The target is a DUF6461 domain-containing protein from Microtetraspora.

Target sequence: MSSVTGVMVAHYDELLDELRQLDPYITEAMAWVVVRGRDVRLTVDDVVSRLGGDSGTISRRLPLPPSADPTAAAFEQRGDNVLIVASNTYGFSRPEVLAALTKDAQAWGFWWLVNNAHKLFYAADGHLVTTVQIPDFDGHLPCGGENPQALDSYLDGLRALAEEKCEDDEAGDYGVSYPDWPTALATVEAMTGVRLEASWFMQEQLCVSRVPRLS

Starting minibinder sequence: GLTKFVASAYFPKDENADPDRLRLRMRVYVVEEEDADEALEKIREILADKKPVVWRLFRDDEIFPLHAERVR

Co-folded model of the target and the binder:
Amino acid sequence: MSSVTGVMVAHYDELLDELRQLDPYITEAMAWVVVRGRDVRLTVDDVVSRLGGDSGTISRRLPLPPSADPTAAAFEQRGDNVLIVASNTYGFSRPEVLAALTKDAQAWGFWWLVNNAHKLFYAADGHLVTTVQIPDFDGHLPCGGENPQALDSYLDGLRALAEEKCEDDEAGDYGVSYPDWPTALATVEAMTGVRLEASWFMQEQLCVSRVPRLS
Amino acid sequence: GLTKFVASAYFPKDENADPDRLRLRMRVYVVEEEDADEALEKIREILADKKPVVWRLFRDDEIFPLHAERVR
């Protein structure tokens, strides 16, 4: 099923609220990425190495606070998928990082900084296939990459958000209360079948304190 | 020219909760102003009746805040 539901969006809205209990500013800049090898299973060690880190430095510890350690990232092997959480990084915005990450592999993710830099993305086989921006109030959902339409079947949630923002003209209120980031995170779940839980951050994960390509 | 500024403002999820264990919800506000001082004035005006706990101001495309202000 590729539909993003209100229940899925609410899950990620609550997740972000729970993360703020661990570190009040943690949700201002994060990345959530799922990597899957094409024919050969990628390990956490493989993915750490692709990001320029030293797999010999992987240690089990709580995955946050990333705001104090901007080059750090946390990883989990979940079957054929390698899960990545990072904070305070533009790293996944860089085509060369995504190219290295997706050699004979695929990656889906969403990264954001509160200063309005963000992307939902799909990368594969060294190429940035699709990017999607959080919609503004103009009713459009900007898509880019080498094949901007490749994710169309997963974008019902973000398109509904674009319509809602466009229709809900907010006279005199410059604030934003729409579930932008939760909707994008729900879309990653729809694309990958992988759900992120708040409890993940309360358990020790495979962490690397220095991941150079994410700096 | 005008520059985009972003404010992250944090509000109590439950106004009646214990202040020491206050769960926060974040809201984002965007303004376009000539400089940071104008942006600060606009954000303070916007937030005057909303009473966040704390808020931080960012210049567009910069990772670190240029201002932080506790309201309550």

Every structure and effect described here is a prediction, and none rests on binding measurements.

## Trial 1

The mutations are R23->A, V28->I and E33->A. In the binder, loop residue R23 pairs with target E14 and lies against Q21, V28 grazes target V114, and E33 has no steady partner. Would this variant be predicted to hold the target more firmly?

No, less firmly, and its position on the target is uncertain. Losing the arginine's salt bridge is a plausible cause. The starting sequence remains the working design.

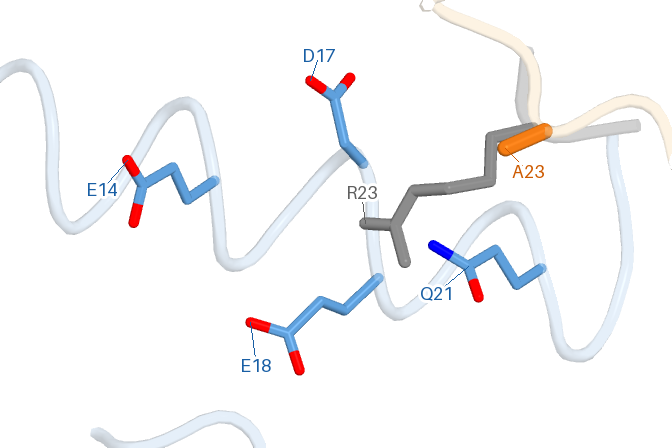
R23->A near target E14, D17, E18 and Q21, with the old side chain gray, the new one orange and target residues blue. Here and below, any dashes link polar atoms that lie close in one sampled model; the description keeps to bonds found in a majority of the models.

## Trial 2

Y10->A and R25->D alter the binder's first and second strands. Y10 rests on target R20, P24, Y25 and E28, hydrogen bonding to the last, while R25 pairs with target D13. Do they help or hinder predicted binding?

They hinder it, leaving no reliable pose, and are dropped. Alanine removes a broad ring, and aspartate probably meets repulsion from the acidic target helix.

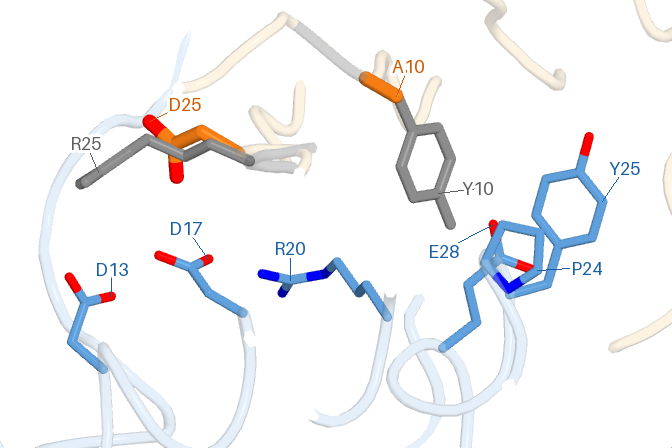
Y10->A and R25->D, overlaid on the earlier pose near target D13, D17, Y25 and E28.

## Trial 3

Next come K13->R, R27->Q and R56->Y. Binder K13 forms salt bridges with target E14 and D17, R27 touches target S177, and R56 meets target Y25 and pairs with E28. Is predicted binding tighter or looser than the working design's?

Looser, with no dependable placement, so none is kept. Arginine preserves the charge at 13, but the other mutations remove positive charges that may suit this acidic surface.

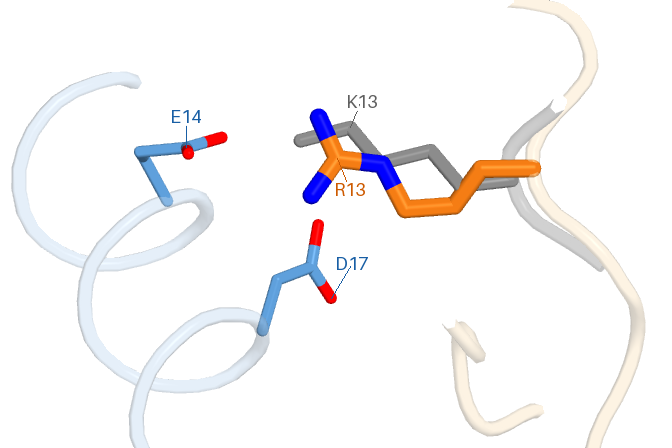
K13->R, overlaid on the earlier pose beside target E14 and D17.

## Trial 4

Y10->L replaces the binder's ring on target P24, Y25 and E28, and D61->S alters a loop residue whose backbone bonds to target Y90. Do they tighten or loosen the modelled complex?

They loosen it, the pose is doubtful, and both are discarded. Serine could keep a backbone bond, so suspicion falls more on leucine, which lacks tyrosine's flat face and hydroxyl.

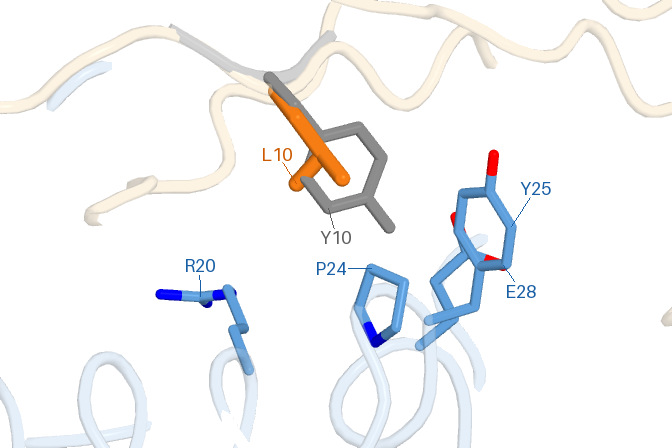
Y10->L, overlaid on the earlier pose near target R20, P24, Y25 and E28.

## Trial 5

R23->L and R56->P replace the binder's partners for target E14 and E28, while I63->V shortens a side chain touching target Y90 and L113. True or false: predicted binding is weaker than the working design's.

True, and no clear arrangement emerges, so the working design stands. Both salt bridges become impossible, and proline may also distort the third strand.

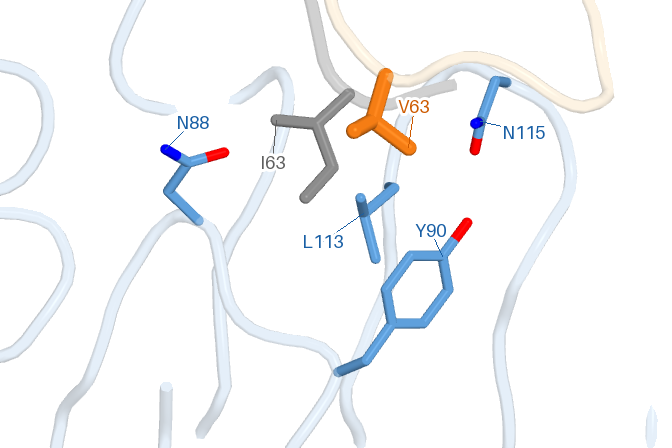
I63->V, overlaid on the earlier pose near target N88, Y90, L113 and N115.

## Trial 6

K4->L changes a binder residue that skims target N116, and R56->T changes the one meeting target Y25 and E28. Should we expect a firmer hold?

No, a weaker one is predicted, in an uncertain pose, and neither is kept. Threonine is short and neutral, so the lost pairing with E28 may again matter.

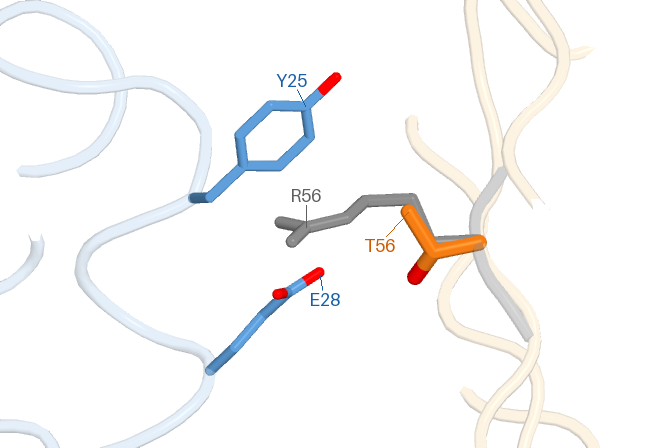
R56->T, overlaid on the earlier pose beside target Y25 and E28.

## Trial 7

Y10->T, K13->Q and R23->N alter the binder's contacts with target Y25 and E28, E14 and D17, and E14 and Q21, respectively. What is your verdict on predicted binding: help, hindrance or neither?

A hindrance, with no trustworthy pose, so they are set aside. Neutral polar groups probably cannot replace the ring and the charges facing the acidic helix.

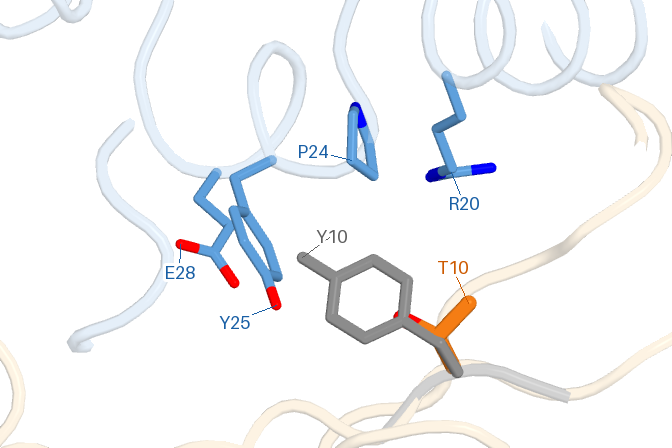
Y10->T, overlaid on the earlier pose near target R20, P24, Y25 and E28.

## Trial 8

The mutations are V28->I, V30->R and D60->T. Binder V28 and V30, on the second strand, only brush target V114 and Y174, respectively, and loop residue D60 skims target N115 and N116. Is the variant predicted to bind more tightly or more loosely?

Much more tightly, and it becomes the working design. Binder I28 settles against target V114 and W181. R30 reaches target D136 and F137, bonding to the D136 backbone despite the like charge of nearby K165. The T60 backbone bonds to target N115 and N116. Turning glancing contacts into close ones likely explains the gain, though no single mutation can take the credit.

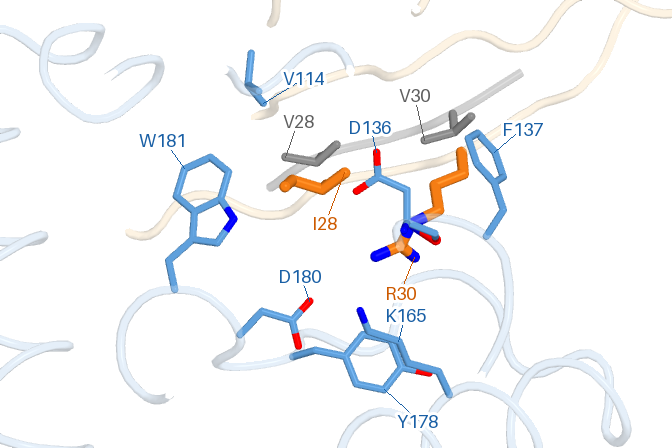
V30->R and V28->I near target V114, D136, F137, K165 and W181.

## Trial 9

L24->W and E32->K both sit on the binder's second strand. L24 lightly touches target D17, R20 and P24, and E32 grazes target F137. In the model, does the complex tighten or loosen?

It tightens, and both are carried forward. Binder W24 lies on target P24, while K32 rests on target F137 and pairs with D169. Aromatic rings pack well on proline, and the charge reversal suits an acidic neighbor. Together these apparently outweigh lost contacts, including binder S8's bond to target E28.

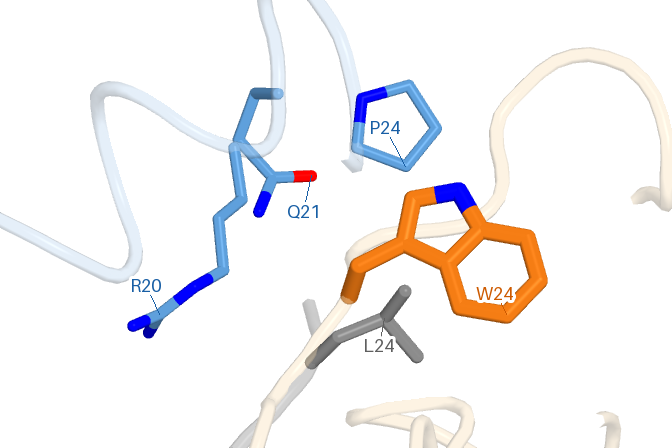
L24->W near target R20, Q21 and P24.

## Trial 10

Consider R23->L with R25->Q. Binder R23 now just leans on target Q21, and R25 barely reaches target D17. True or false: the variant's computed binding is weaker.

True, far weaker, with no convincing pose, and it is rejected. Such light contacts hardly explain the drop, though longer-range attraction to the acidic helix may matter.

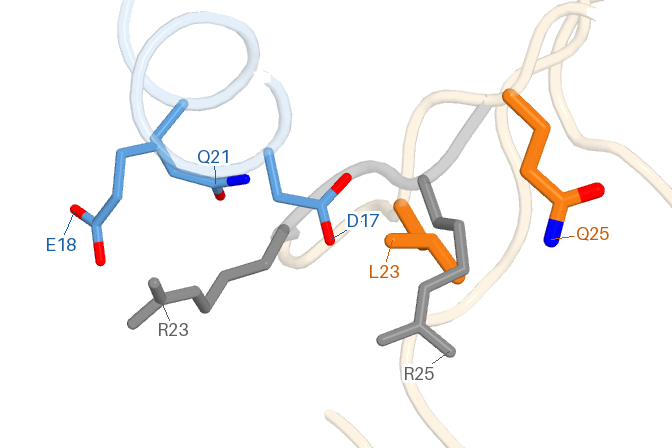
R23->L and R25->Q, overlaid on the earlier pose near target D17, E18 and Q21.

## Trial 11

R25->N, K32->L and I46->L come together. Binder R25 skims target D17, K32 engages target F137 and D169, and helix residue I46 covers target Y174 and G175. Would the modelled grip be firmer?

No, much less firm, so none is kept. Binder N25 still skims D17, L32 loses the salt bridge and only grazes F137 and Y174, and L46 retains just G175. The lost charge pairing and thinner packing are likely causes.

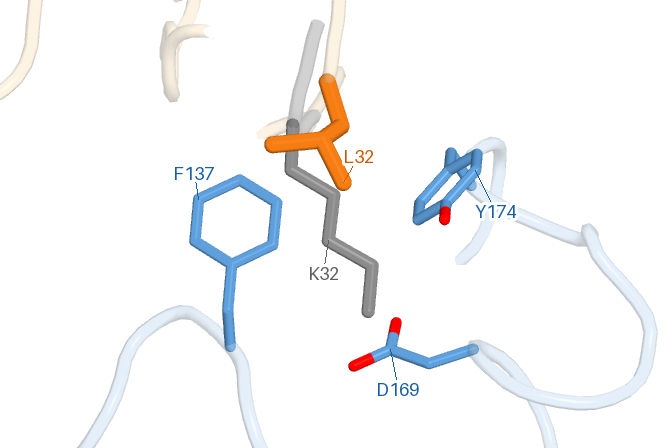
K32->L near target F137, D169 and Y174.

## Trial 12

K32->E and T60->D restore starting residues. Binder K32 meets target F137 and D169, and the T60 backbone bonds to target N115. Is this a help or a hindrance to predicted binding?

A large hindrance, with an unsettled pose, so the working design stays. Glutamate would probably repel D169. Yet trial 8 fared well with E32, which hints that the change at 60 also matters.

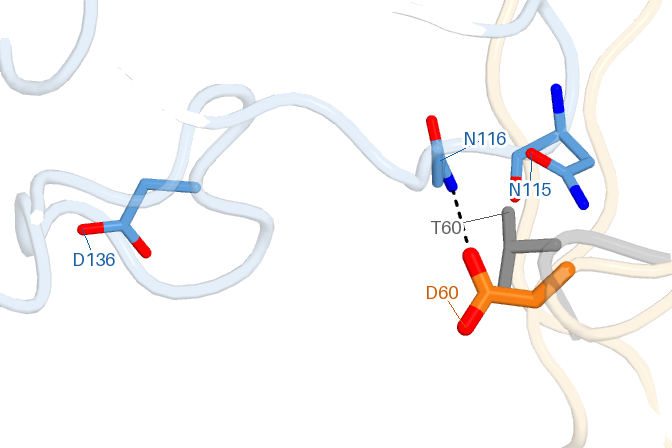
T60->D near target N115, N116 and D136.

## Trial 13

Y10->F, R25->K and V31->I are chemically conservative. Binder Y10 touches target Y25 and hydrogen bonds to E28, while R25 and V31 brush target D17 and F137, respectively. Is computed binding tighter or looser?

Far looser, and all are dropped. Binder F10 lies against target P24, Y25 and E28 but cannot make the hydrogen bond, while K25 and I31 remain marginal. The missing hydroxyl is a likely factor, although binder K42 and I46 also lose touch with target Y174.

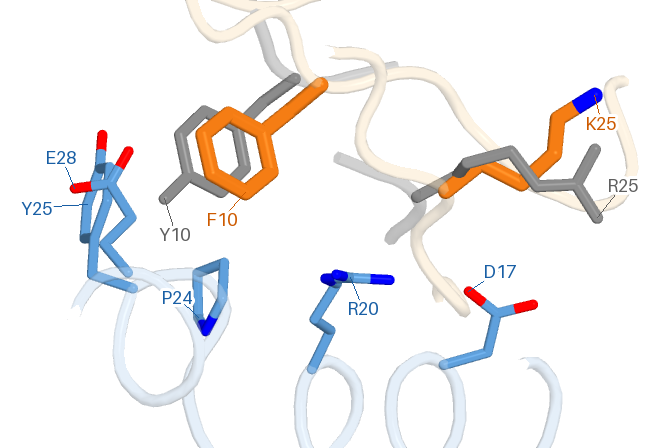
Y10->F and R25->K near target D17, R20, P24, Y25 and E28.

## Trial 14

I46->V and F58->L alter binder side chains resting on target Y174 and G175, and on V114 and N115, respectively. Does the computed complex tighten or loosen?

It loosens greatly, with no secure placement, and neither is retained. The smaller side chains may leave both patches poorly covered.

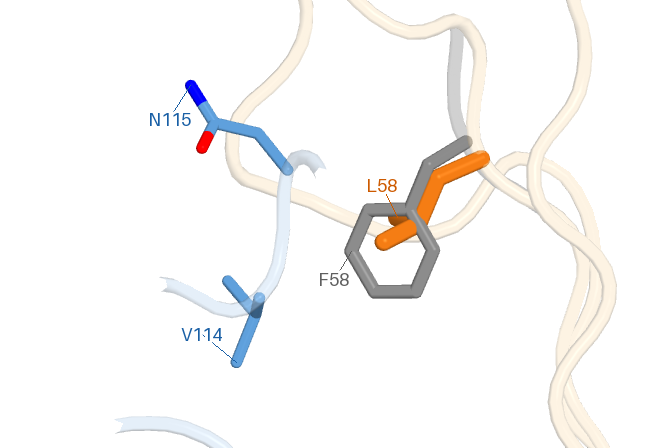
F58->L beside target V114 and N115.

## Trial 15

The mutations are V6->R and E33->A. Binder V6, on the first strand, touches target N115 and N116, and E33 has no lasting contact. True or false: predicted binding weakens.

False; it strengthens, giving a new working design. Binder R6 hydrogen bonds to target H118 and the backbone of V114 and N116, and pairs with D136. Binder R30 gains a salt bridge to target D180, and S8 regains its bond to E28. With A33 still making no steady contact, arginine's reach into this polar site is the likelier cause.

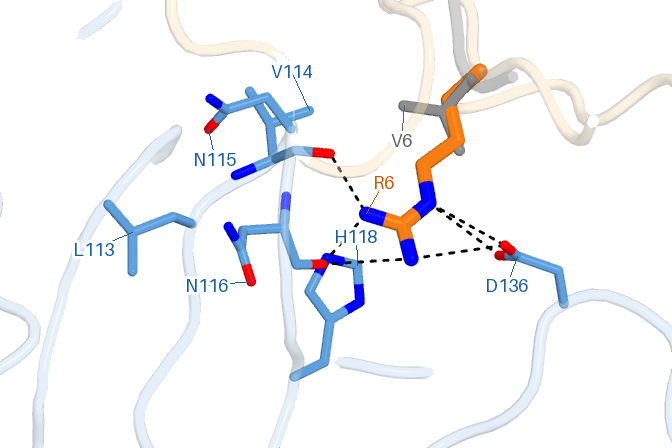
V6->R near target V114, N115, N116, H118 and D136.

## Trial 16

E62->G and F64->P share a binder loop. The E62 backbone bonds to target N115, while F64 has no regular partner. Would the binder be predicted to hold on more firmly?

Yes, more firmly, and both join the working design. Binder G62 adds a backbone-to-backbone bond with N115, which P64 only brushes. Flexible glycine and rigid proline may together shape the loop to fit.

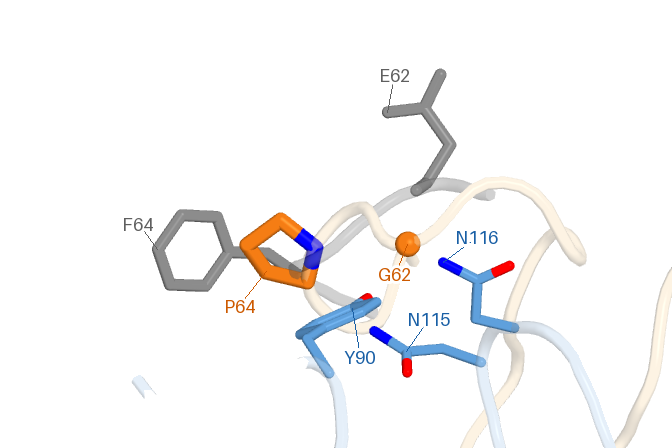
E62->G and F64->P near target Y90, N115 and N116.

## Trial 17

Y10->F and Y29->N replace binder tyrosines. Y10 rests on target P24 and Y25 and bonds to E28, while Y29 covers target G175, V176 and S177. Do they help or hinder predicted binding?

They hinder it badly, leave the pose in doubt, and are discarded. Phenylalanine again lacks the hydroxyl, and asparagine is probably too small to cover the target loop.

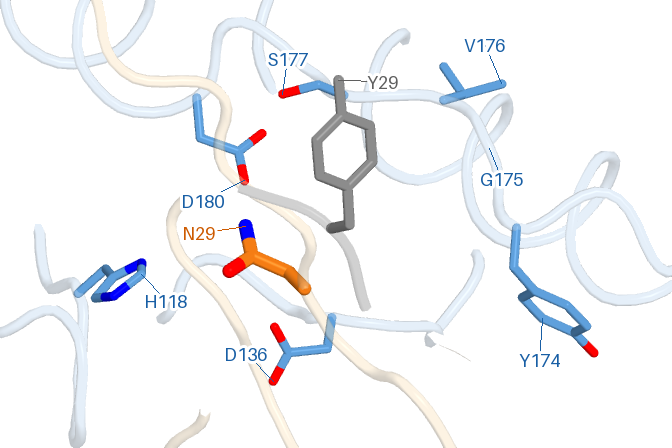
Y29->N, overlaid on the earlier pose near target Y174, G175, V176 and S177.

## The final design

The best design comes from trial 16. It carries V6->R, L24->W, V28->I, V30->R, E32->K, E33->A, D60->T, E62->G and F64->P, and is predicted to bind far better than the start, with a confidently modelled interface.

Final sequence: GLTKFRASAYFPKDENADPDRLRWRMRIYRVKAEDADEALEKIREILADKKPVVWRLFRTDGIPPLHAERVR

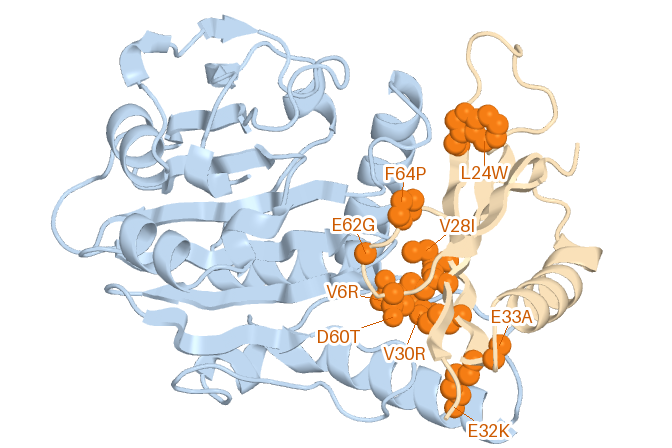
The whole final complex, with the target pale blue, the binder pale orange and side chains that differ from the start as orange spheres.

## What this target wants

The predictions favor long, positive binder side chains facing the target's acids: R6 at D136, R30 at D136 and D180, K32 at D169, K13 at E14 and D17, and R56 at E28.

They also favor bulky packing, with binder W24 on target P24, I28 on W181, Y29 on G175 to S177, I46 on Y174, and F58 on V114 and N115. Binder position 10 appears to need tyrosine, for both its ring and its bond to target E28. Around target N115, backbone bonds from binder residues 61 to 63 carry the contact, in a loop that fares well with T60, G62 and P64.

The predictions argue against replacing binder R23 or R25, putting acids opposite the target's acids, and trimming well-packed side chains. Since every trial combines mutations, these preferences for single positions remain inferences.